# Designing a minibinder for the 13 kDa ribonucleoprotein-associated protein

The target is the 13 kDa ribonucleoprotein-associated protein of Eremothecium gossypii.

Target sequence: MSSTPNPKAFPLADAALTQQILDVVQQASNMRQLKKGANEATKTLNRGISEFIIMAADCEPIEILLHLPLLCEDKNVPYVFVPSRVALGRACGVSRPVIAASITTNDASAIKSQIYAVKDKIETLLI

Its site is largely helical, with nonpolar I64, L66, L70 and L71 alongside polar N39, N46 and H67 and acidic E63 and D74. Loops contribute residues such as K8, E60 and P61.

The binder has 82 residues and meets the site mainly through helices 2, 3 and 4.

Starting sequence: MSEIKRRILTVAERMKEEAKREGATPDDADAFLSAFLSSERKEIRRVVPSEKALALLVLTFLARINGDPDLLEVVERYFEEA

In silico complex, binder last:
């Protein structure tokens, strides 16, 4: 069943960027640089340890996510929606949907350059 | 504006009390929010009718359930800007 994208889910990554985001999410999960869930994402933003935030555009009710763009703008952290919470969950390494995730800062990380490449693309969408 | 802030704080406190009564921990916050907003959406929209006010309600609830005073200060800034 296809779904119409929620207009409140801005910015929405296109198919190519979505795949790049999900690949980095999976690598970050393997490196323990990932927090899953809207509450956990909120905590990383408040602590100043988030590189960027991923949200799922098919979250219902989407209103449980909409404080995240406000907080990201306050903390100057990039954010983006991907179309599917099921796909985000699989990238996070779980069998359940994930509505939000946070890539956390690690200056010594082996995947730092991949994280920053995606972060730059997301920043372009937010201009 | 103090009326909207008071409404948000009152509802957020009710949400925290309900979460505690159900035994919800901060780890359960997303599930509680999903269930609460799905079941009470029309009533909450009457009290906090704008999407920004609803986002501030969610943020206030999370700040309270996590016990995070720095996040409450962020919420206060948004109230002052409105």
């Amino acid at each position: 069943m296809s779904s119409t994208p929620n207009p409140k889910a801005f910015p929405l990554a296109d198919a190519a960027l979505t795949q790049q985001i999900l690949d980095v999410v999976q690598q970050a999960s393997n490196m323990r640089q990932l927090k899953k869930g809207a509450n956990e994402a909120t905590k990383t933003l408040n602590r100043g340890i988030s590189e960027f935030i991923i949200m799922a555009a098919d979250c219902e009710p989407i209103e449980i996510l909409l404080h995240l763009p406000l907080l990201c703008e306050d903390k100057n952290v990039p954010y983006v929606f991907v179309p599917s919470r099921v796909a985000l969950g699989r990238a996070c390494g779980v069998s359940r949907p994930v509505i939000a995730a946070s890539i956390t800062t690690n200056d010594a990380s082996a995947i730092k350059s991949q994280i920053y490449a995606v972060k730059d693309k997301i920043e372009t969408l937010l201009i | 504006m103090s009326e909207i802030k008071r409404r948000i704080l009152t509802v957020a406190e009710r949400m925290k009390e309900e979460a505690k009564r159900e035994g919800a921990t901060p780890d359960d916050a997303d599930a509680f929010l999903s269930a609460f907003l799905s079941s009470e959406r029309k009533e909450i929209r009457r009290v906090v009718p704008s999407e920004k006010a609803l986002a501030l309600l969610v943020l206030t609830f999370l700040a309270r359930i996590n016990g995070d005073p720095d996040l409450l200060e962020v919420v206060e800034r948004y109230f002052e800007e409105a």

All structures and binding effects here are predicted by computation rather than measured in a laboratory. Each variant carries replacements in the binder and is compared with the incumbent, the best design so far.

## L59→F

What follows from L59→F in helix 3?

Prediction: The variant ranks worse, so leucine stays. Phenylalanine keeps the contact with target H67 and reaches target L71, and helix 2 gains contacts too, but binder L62 loses target T42. The ring may disturb the neighbouring fit.

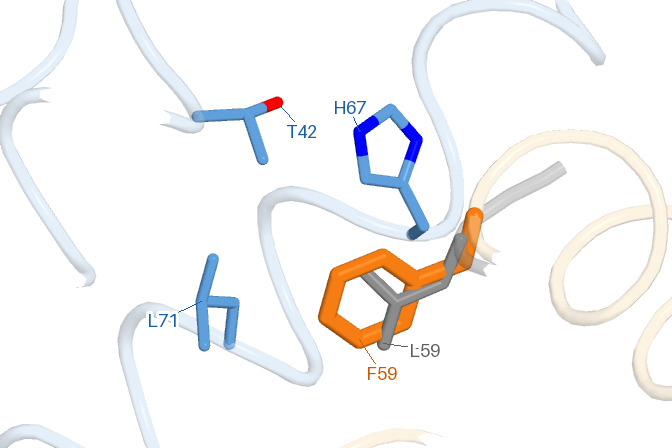
L59→F, with the old side chain gray, the new one orange, and target T42, H67 and L71 blue. These views use one predicted model apiece and draw its polar contacts as dashes; some don't hold up in repeat predictions, and the text doesn't count them.

## D70→N

Does removing a charge from helix 4 with D70→N matter?

Prediction: The ranking hardly moves, and the incumbent stands. Both side chains only graze target N46, which suggests that this charge contributes little.

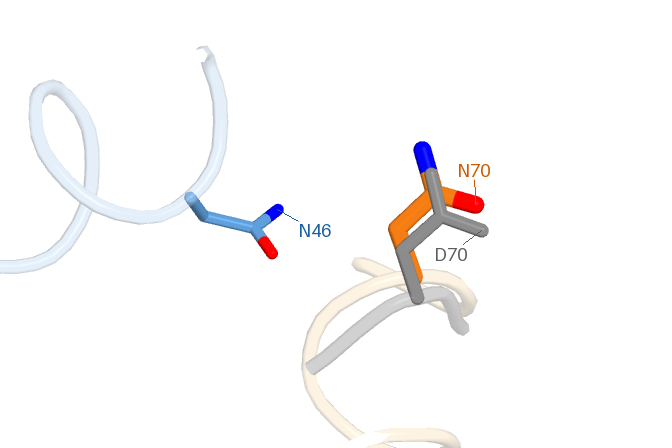
D70→N beside target N46.

## R41→H

How does R41→H in helix 2 fare?

Prediction: It ranks about the same and is not adopted. Arginine's salt bridge to target E63 gives way to a faint histidine contact, so the bridge appears dispensable here.

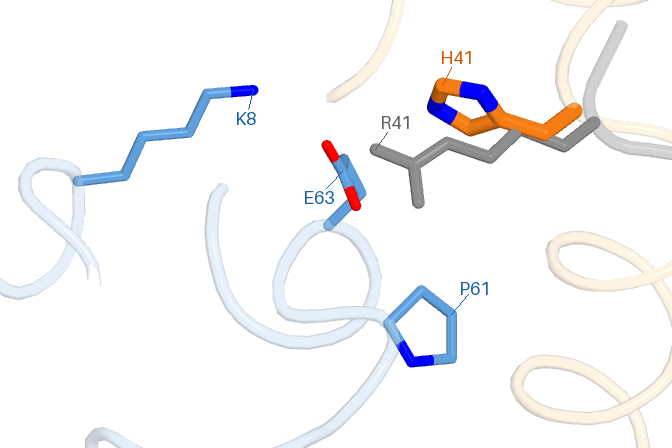
R41→H with target K8, P61 and E63.

## A31→E and N66→S

What happens when A31→E in helix 2 accompanies N66→S in helix 3?

Prediction: The pair ranks far worse and is discarded. In the incumbent, binder A31 has no stable target contact, while binder N66 hydrogen-bonds to target N39. The variant cannot be placed reliably on the target. Serine may be too short for that bond, or the added charge may be unfavorable; the two effects cannot be separated.

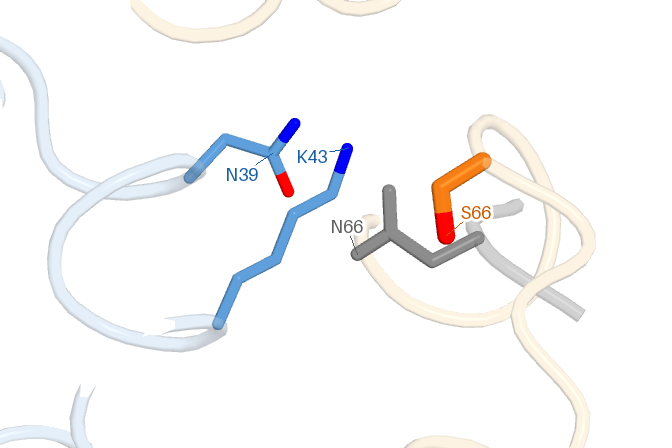
N66→S with target N39 and K43.

## L37→E

What is the effect of L37→E in helix 2?

Prediction: It is predicted to weaken binding greatly, and the incumbent remains. Leucine rests against target E63 and I64, whereas the variant has no convincing bound arrangement. Glutamate probably sacrifices nonpolar packing while bringing a repelling charge toward target E63.

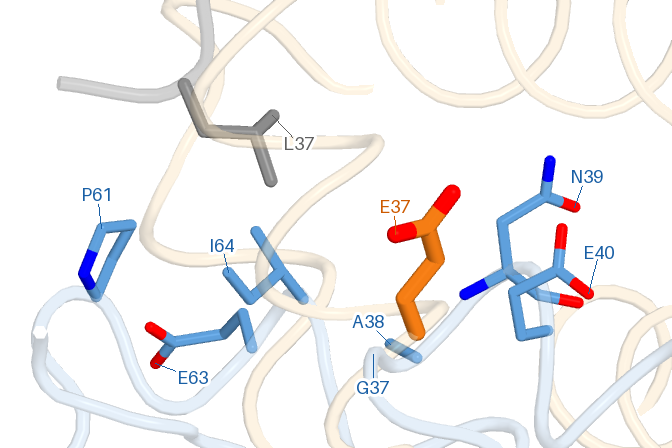
L37→E overlaid on the incumbent's pose, with target residues including P61, E63 and I64.

## A55→L

How does the interface respond to A55→L in helix 3?

Prediction: The modelled interface deteriorates sharply, so alanine is kept. Leucine adds target L70 to alanine's contacts with target L66 and H67, but binder L37 loses target E63. A branched side chain may fit poorly here and shift the binder.

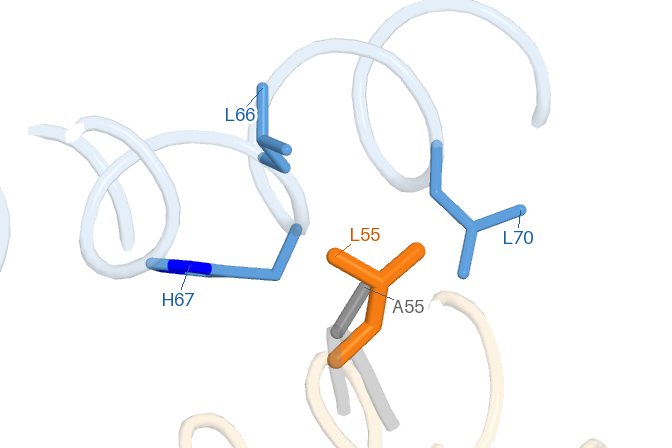
A55→L with target L66, H67 and L70.

## L33→M and L37→Y

What do L33→M and L37→Y do together in helix 2?

Prediction: The variant ranks level with the incumbent, which stays. Methionine preserves the packing against target I64. Tyrosine keeps target E63 but trades target I64 for P61. Elsewhere, binder D30 gains target I99 and binder L71 loses target L71, so gains and losses may cancel.

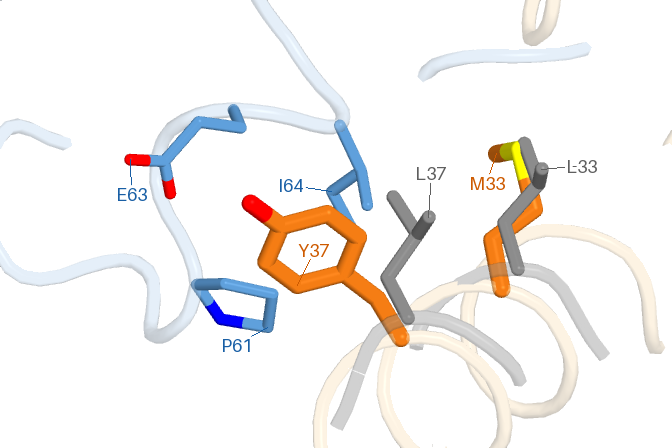
L37→Y and L33→M with target P61, E63 and I64.

## A55→M and Y78→H

Where does a variant with A55→M in helix 3 and Y78→H in helix 4 rank?

Prediction: It ranks much the same, and neither replacement is kept. Methionine touches target L66 and H67, as alanine does. Histidine still lies against target L70 but lacks tyrosine's hydrogen bond to its backbone. Unless histidine masks a cost, flexible methionine seems to fit position 55 where branched leucine does not.

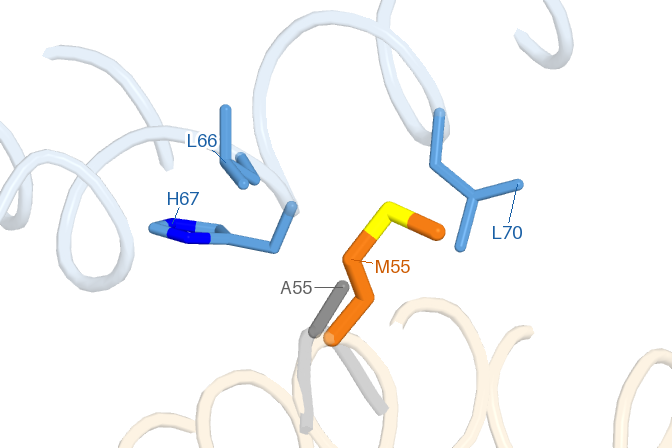
A55→M with target L66, H67 and L70.

## S34→I

Does S34→I in helix 2 change the ranking?

Prediction: There is no clear change, and serine stays. Its glancing contacts with target E60, P61 and I64 become firmer isoleucine packing on I64. That nonpolar match brings no evident benefit.

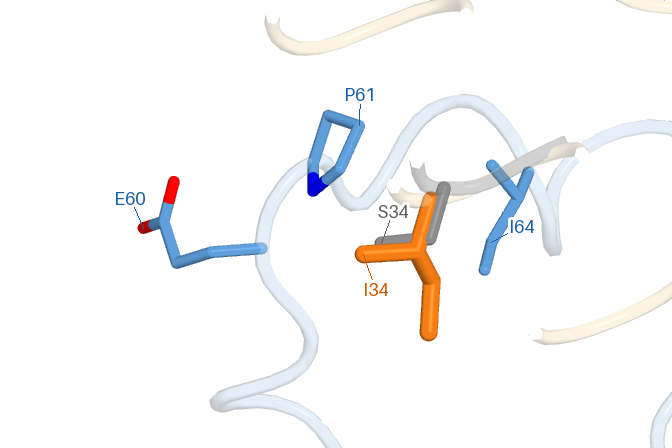
S34→I with target E60, P61 and I64.

## L37→F and K52→R

What comes of combining L37→F in helix 2 with K52→R in helix 3?

Prediction: The modelled interface improves, and this variant becomes the incumbent. Phenylalanine retains target E63 and I64 while adding target P61, whose ring is a good partner for an aromatic side chain. Binder K52 has no lasting target contact, and its arginine replacement only brushes target L70. The broader packing at position 37 is a plausible cause, but neither replacement is tested alone.

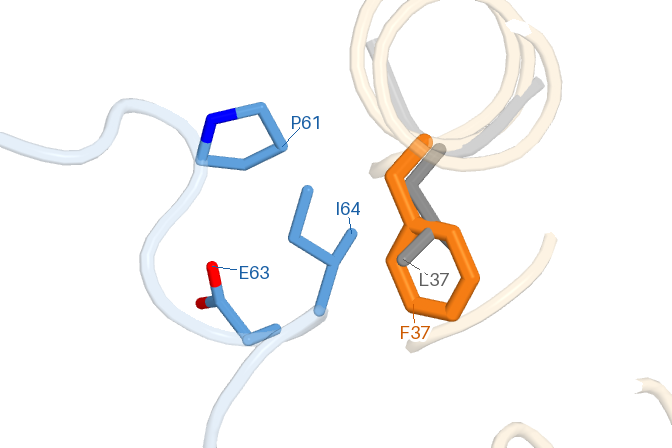
L37→F with target P61, E63 and I64.

## Y78→F

What does removing a hydroxyl from helix 4 with Y78→F do?

Prediction: This replacement is predicted to strengthen binding and is carried forward. In the incumbent, tyrosine lies against target L70 and D74 and hydrogen-bonds to the latter. Phenylalanine gives up the bond, keeps both packing contacts and adds target L71. A fully nonpolar ring seems to suit these leucines, even though like charges now approach each other: binder R77 and target K75, and binder E81 and target D74.

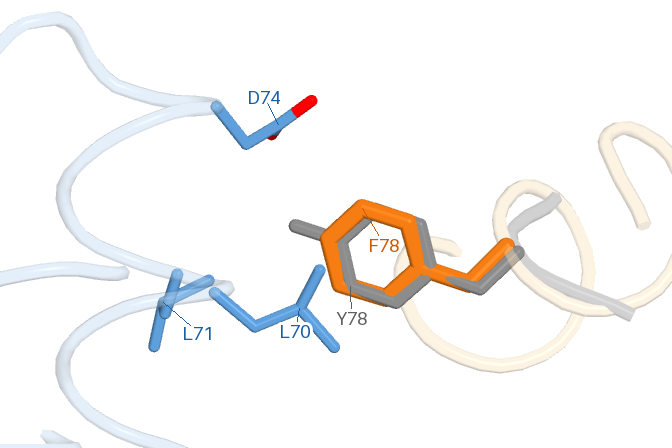
Y78→F with target L70, L71 and D74.

## S34→I in a new background

With binder F37, R52 and F78 in place, how does S34→I fare?

Prediction: Again the ranking is essentially unchanged, and serine remains. Isoleucine replaces light contacts with packing on target I64, as before. Binder D68 gains a hydrogen bond to target N46 and binder E81 moves away from target D74, without a clear advantage.

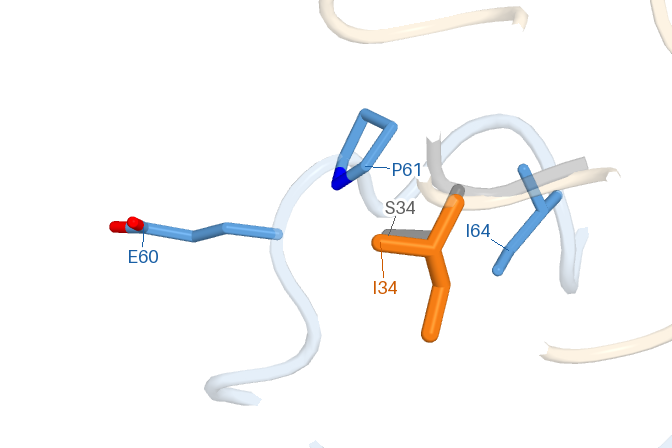
S34→I beside target E60, P61 and I64.

## F79→L

Is the design sensitive to F79→L in helix 4?

Prediction: The variant ranks about even and is set aside. Neither side chain consistently reaches the target. Indirect shifts may offset one another: binder L56 gains target L70, binder F78 loses target L71, and binder E81 parts from target D74.

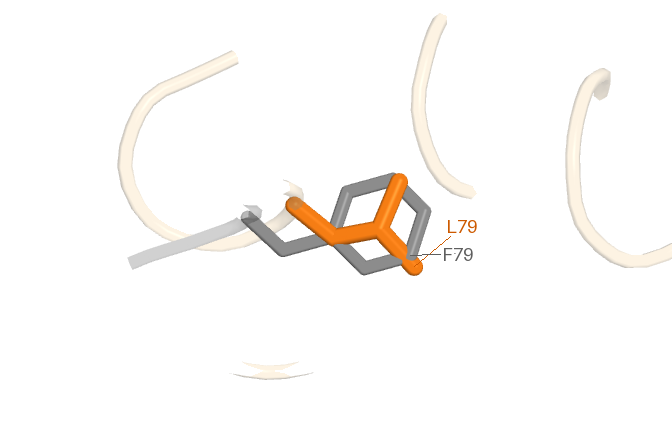
A close-up of F79→L.

## S34→D

What happens when S34→D adds a negative charge to helix 2?

Prediction: Expected binding stays about the same, and the incumbent holds. Like serine, aspartate only skims target E60, P61 and I64, perhaps too loosely for repulsion from E60 to matter.

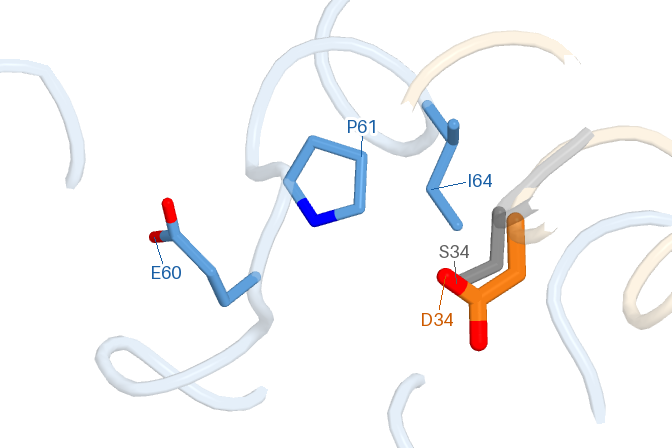
S34→D with target E60, P61 and I64.

## R41→Q and R52→S

How do R41→Q in helix 2 and R52→S in helix 3 affect the design?

Prediction: The modelled interface deteriorates, so both arginines stay. Glutamine reduces the salt bridge with target E63 to a marginal contact, serine loses the light touch on target L70, and binder F78 loses target L71. Since R41→H is tolerated, the missing bridge alone is a doubtful explanation. Position 52 or the combined loss of positive charge may contribute.

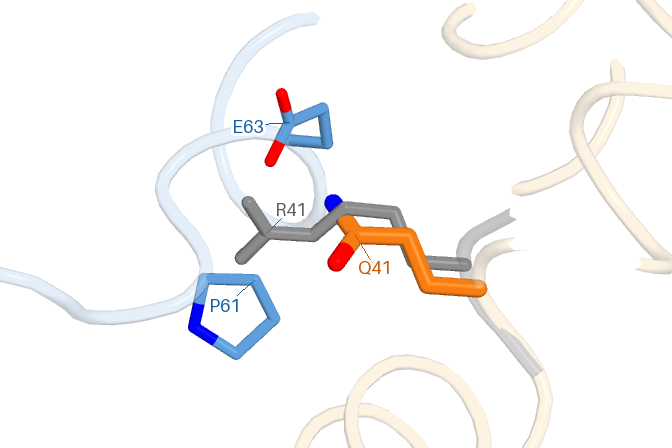
R41→Q with target P61 and E63.

## L33→R and L54→A

What results from L33→R in helix 2 with L54→A in helix 3?

Prediction: The variant ranks far worse and is dropped. Binder L33 and L54 sit against target I64 and E63, respectively, and with both replaced no dependable complex emerges. A charge beside nonpolar target I64, a cavity left by alanine, or both could be responsible.

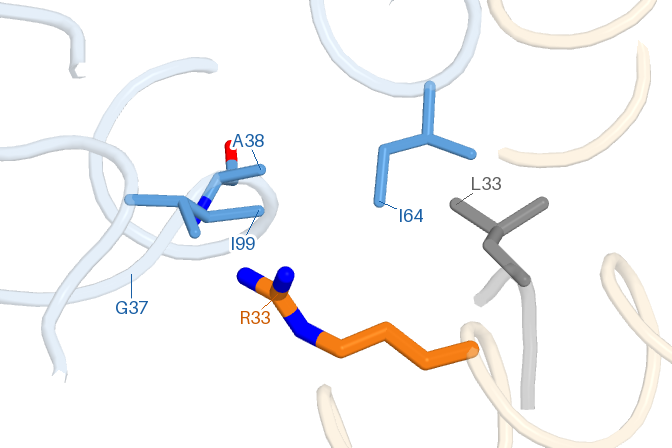
L33→R with target G37, A38, I64 and I99.

## L56→V

Does L56→V in helix 3 make a difference?

Prediction: The ranking holds roughly steady, and leucine is retained. Either residue scarcely reaches target L70. Binder F78 loses target L71 while binder E81 leaves the like-charged target D74, changes that may balance.

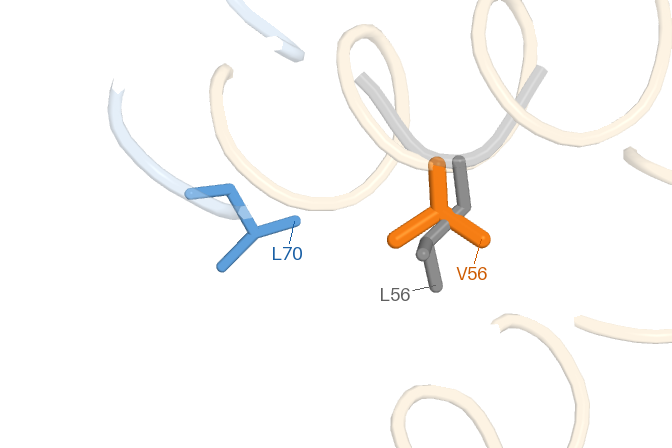
L56→V beside target L70.

## The resulting design

The best design carries L37→F, K52→R and Y78→F. It ranks far better than the start, and its interface is predicted with confidence.

Final sequence: MSEIKRRILTVAERMKEEAKREGATPDDADAFLSAFFSSERKEIRRVVPSERALALLVLTFLARINGDPDLLEVVERFFEEA

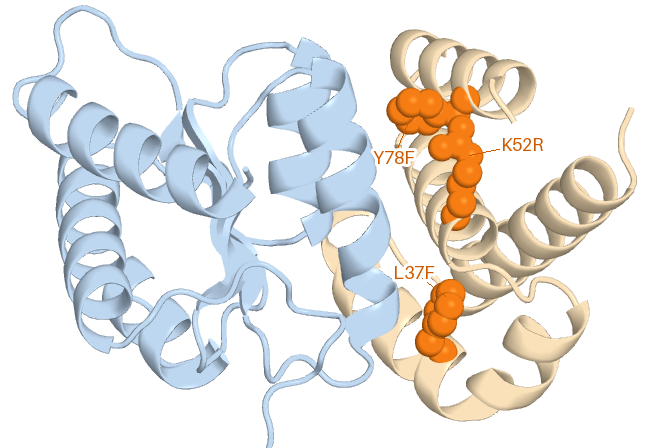
The final complex, with the target pale blue, the binder pale orange, and side chains that differ from the start as orange spheres.

## What this target wants from a binder

The predictions favor nonpolar packing across three binder helices. Binder L33 and F37 cover the patch around target P61 and I64, with binder L54 against target E63. Binder A55, V58, L59 and L62 surround target H67. At binder position 78, phenylalanine is preferred to tyrosine against target L70 and L71.

Polar contacts frame this packing. Binder D30 hydrogen-bonds to the backbone of target A38 and N39, and binder N66 bonds to target N39. Binder R41, E51 and R77 form salt bridges with target E63, K8 and D74, respectively, although histidine can stand in at 41. Binder positions 34, 56, 70 and 79 tolerate the replacements tried.

In the binder, the predictions disfavor glutamate at 37, leucine at 55 and phenylalanine at 59, the last two despite added contacts. They also disfavor three pairs whose individual effects are unresolved: A31→E with N66→S, L33→R with L54→A, and R41→Q with R52→S.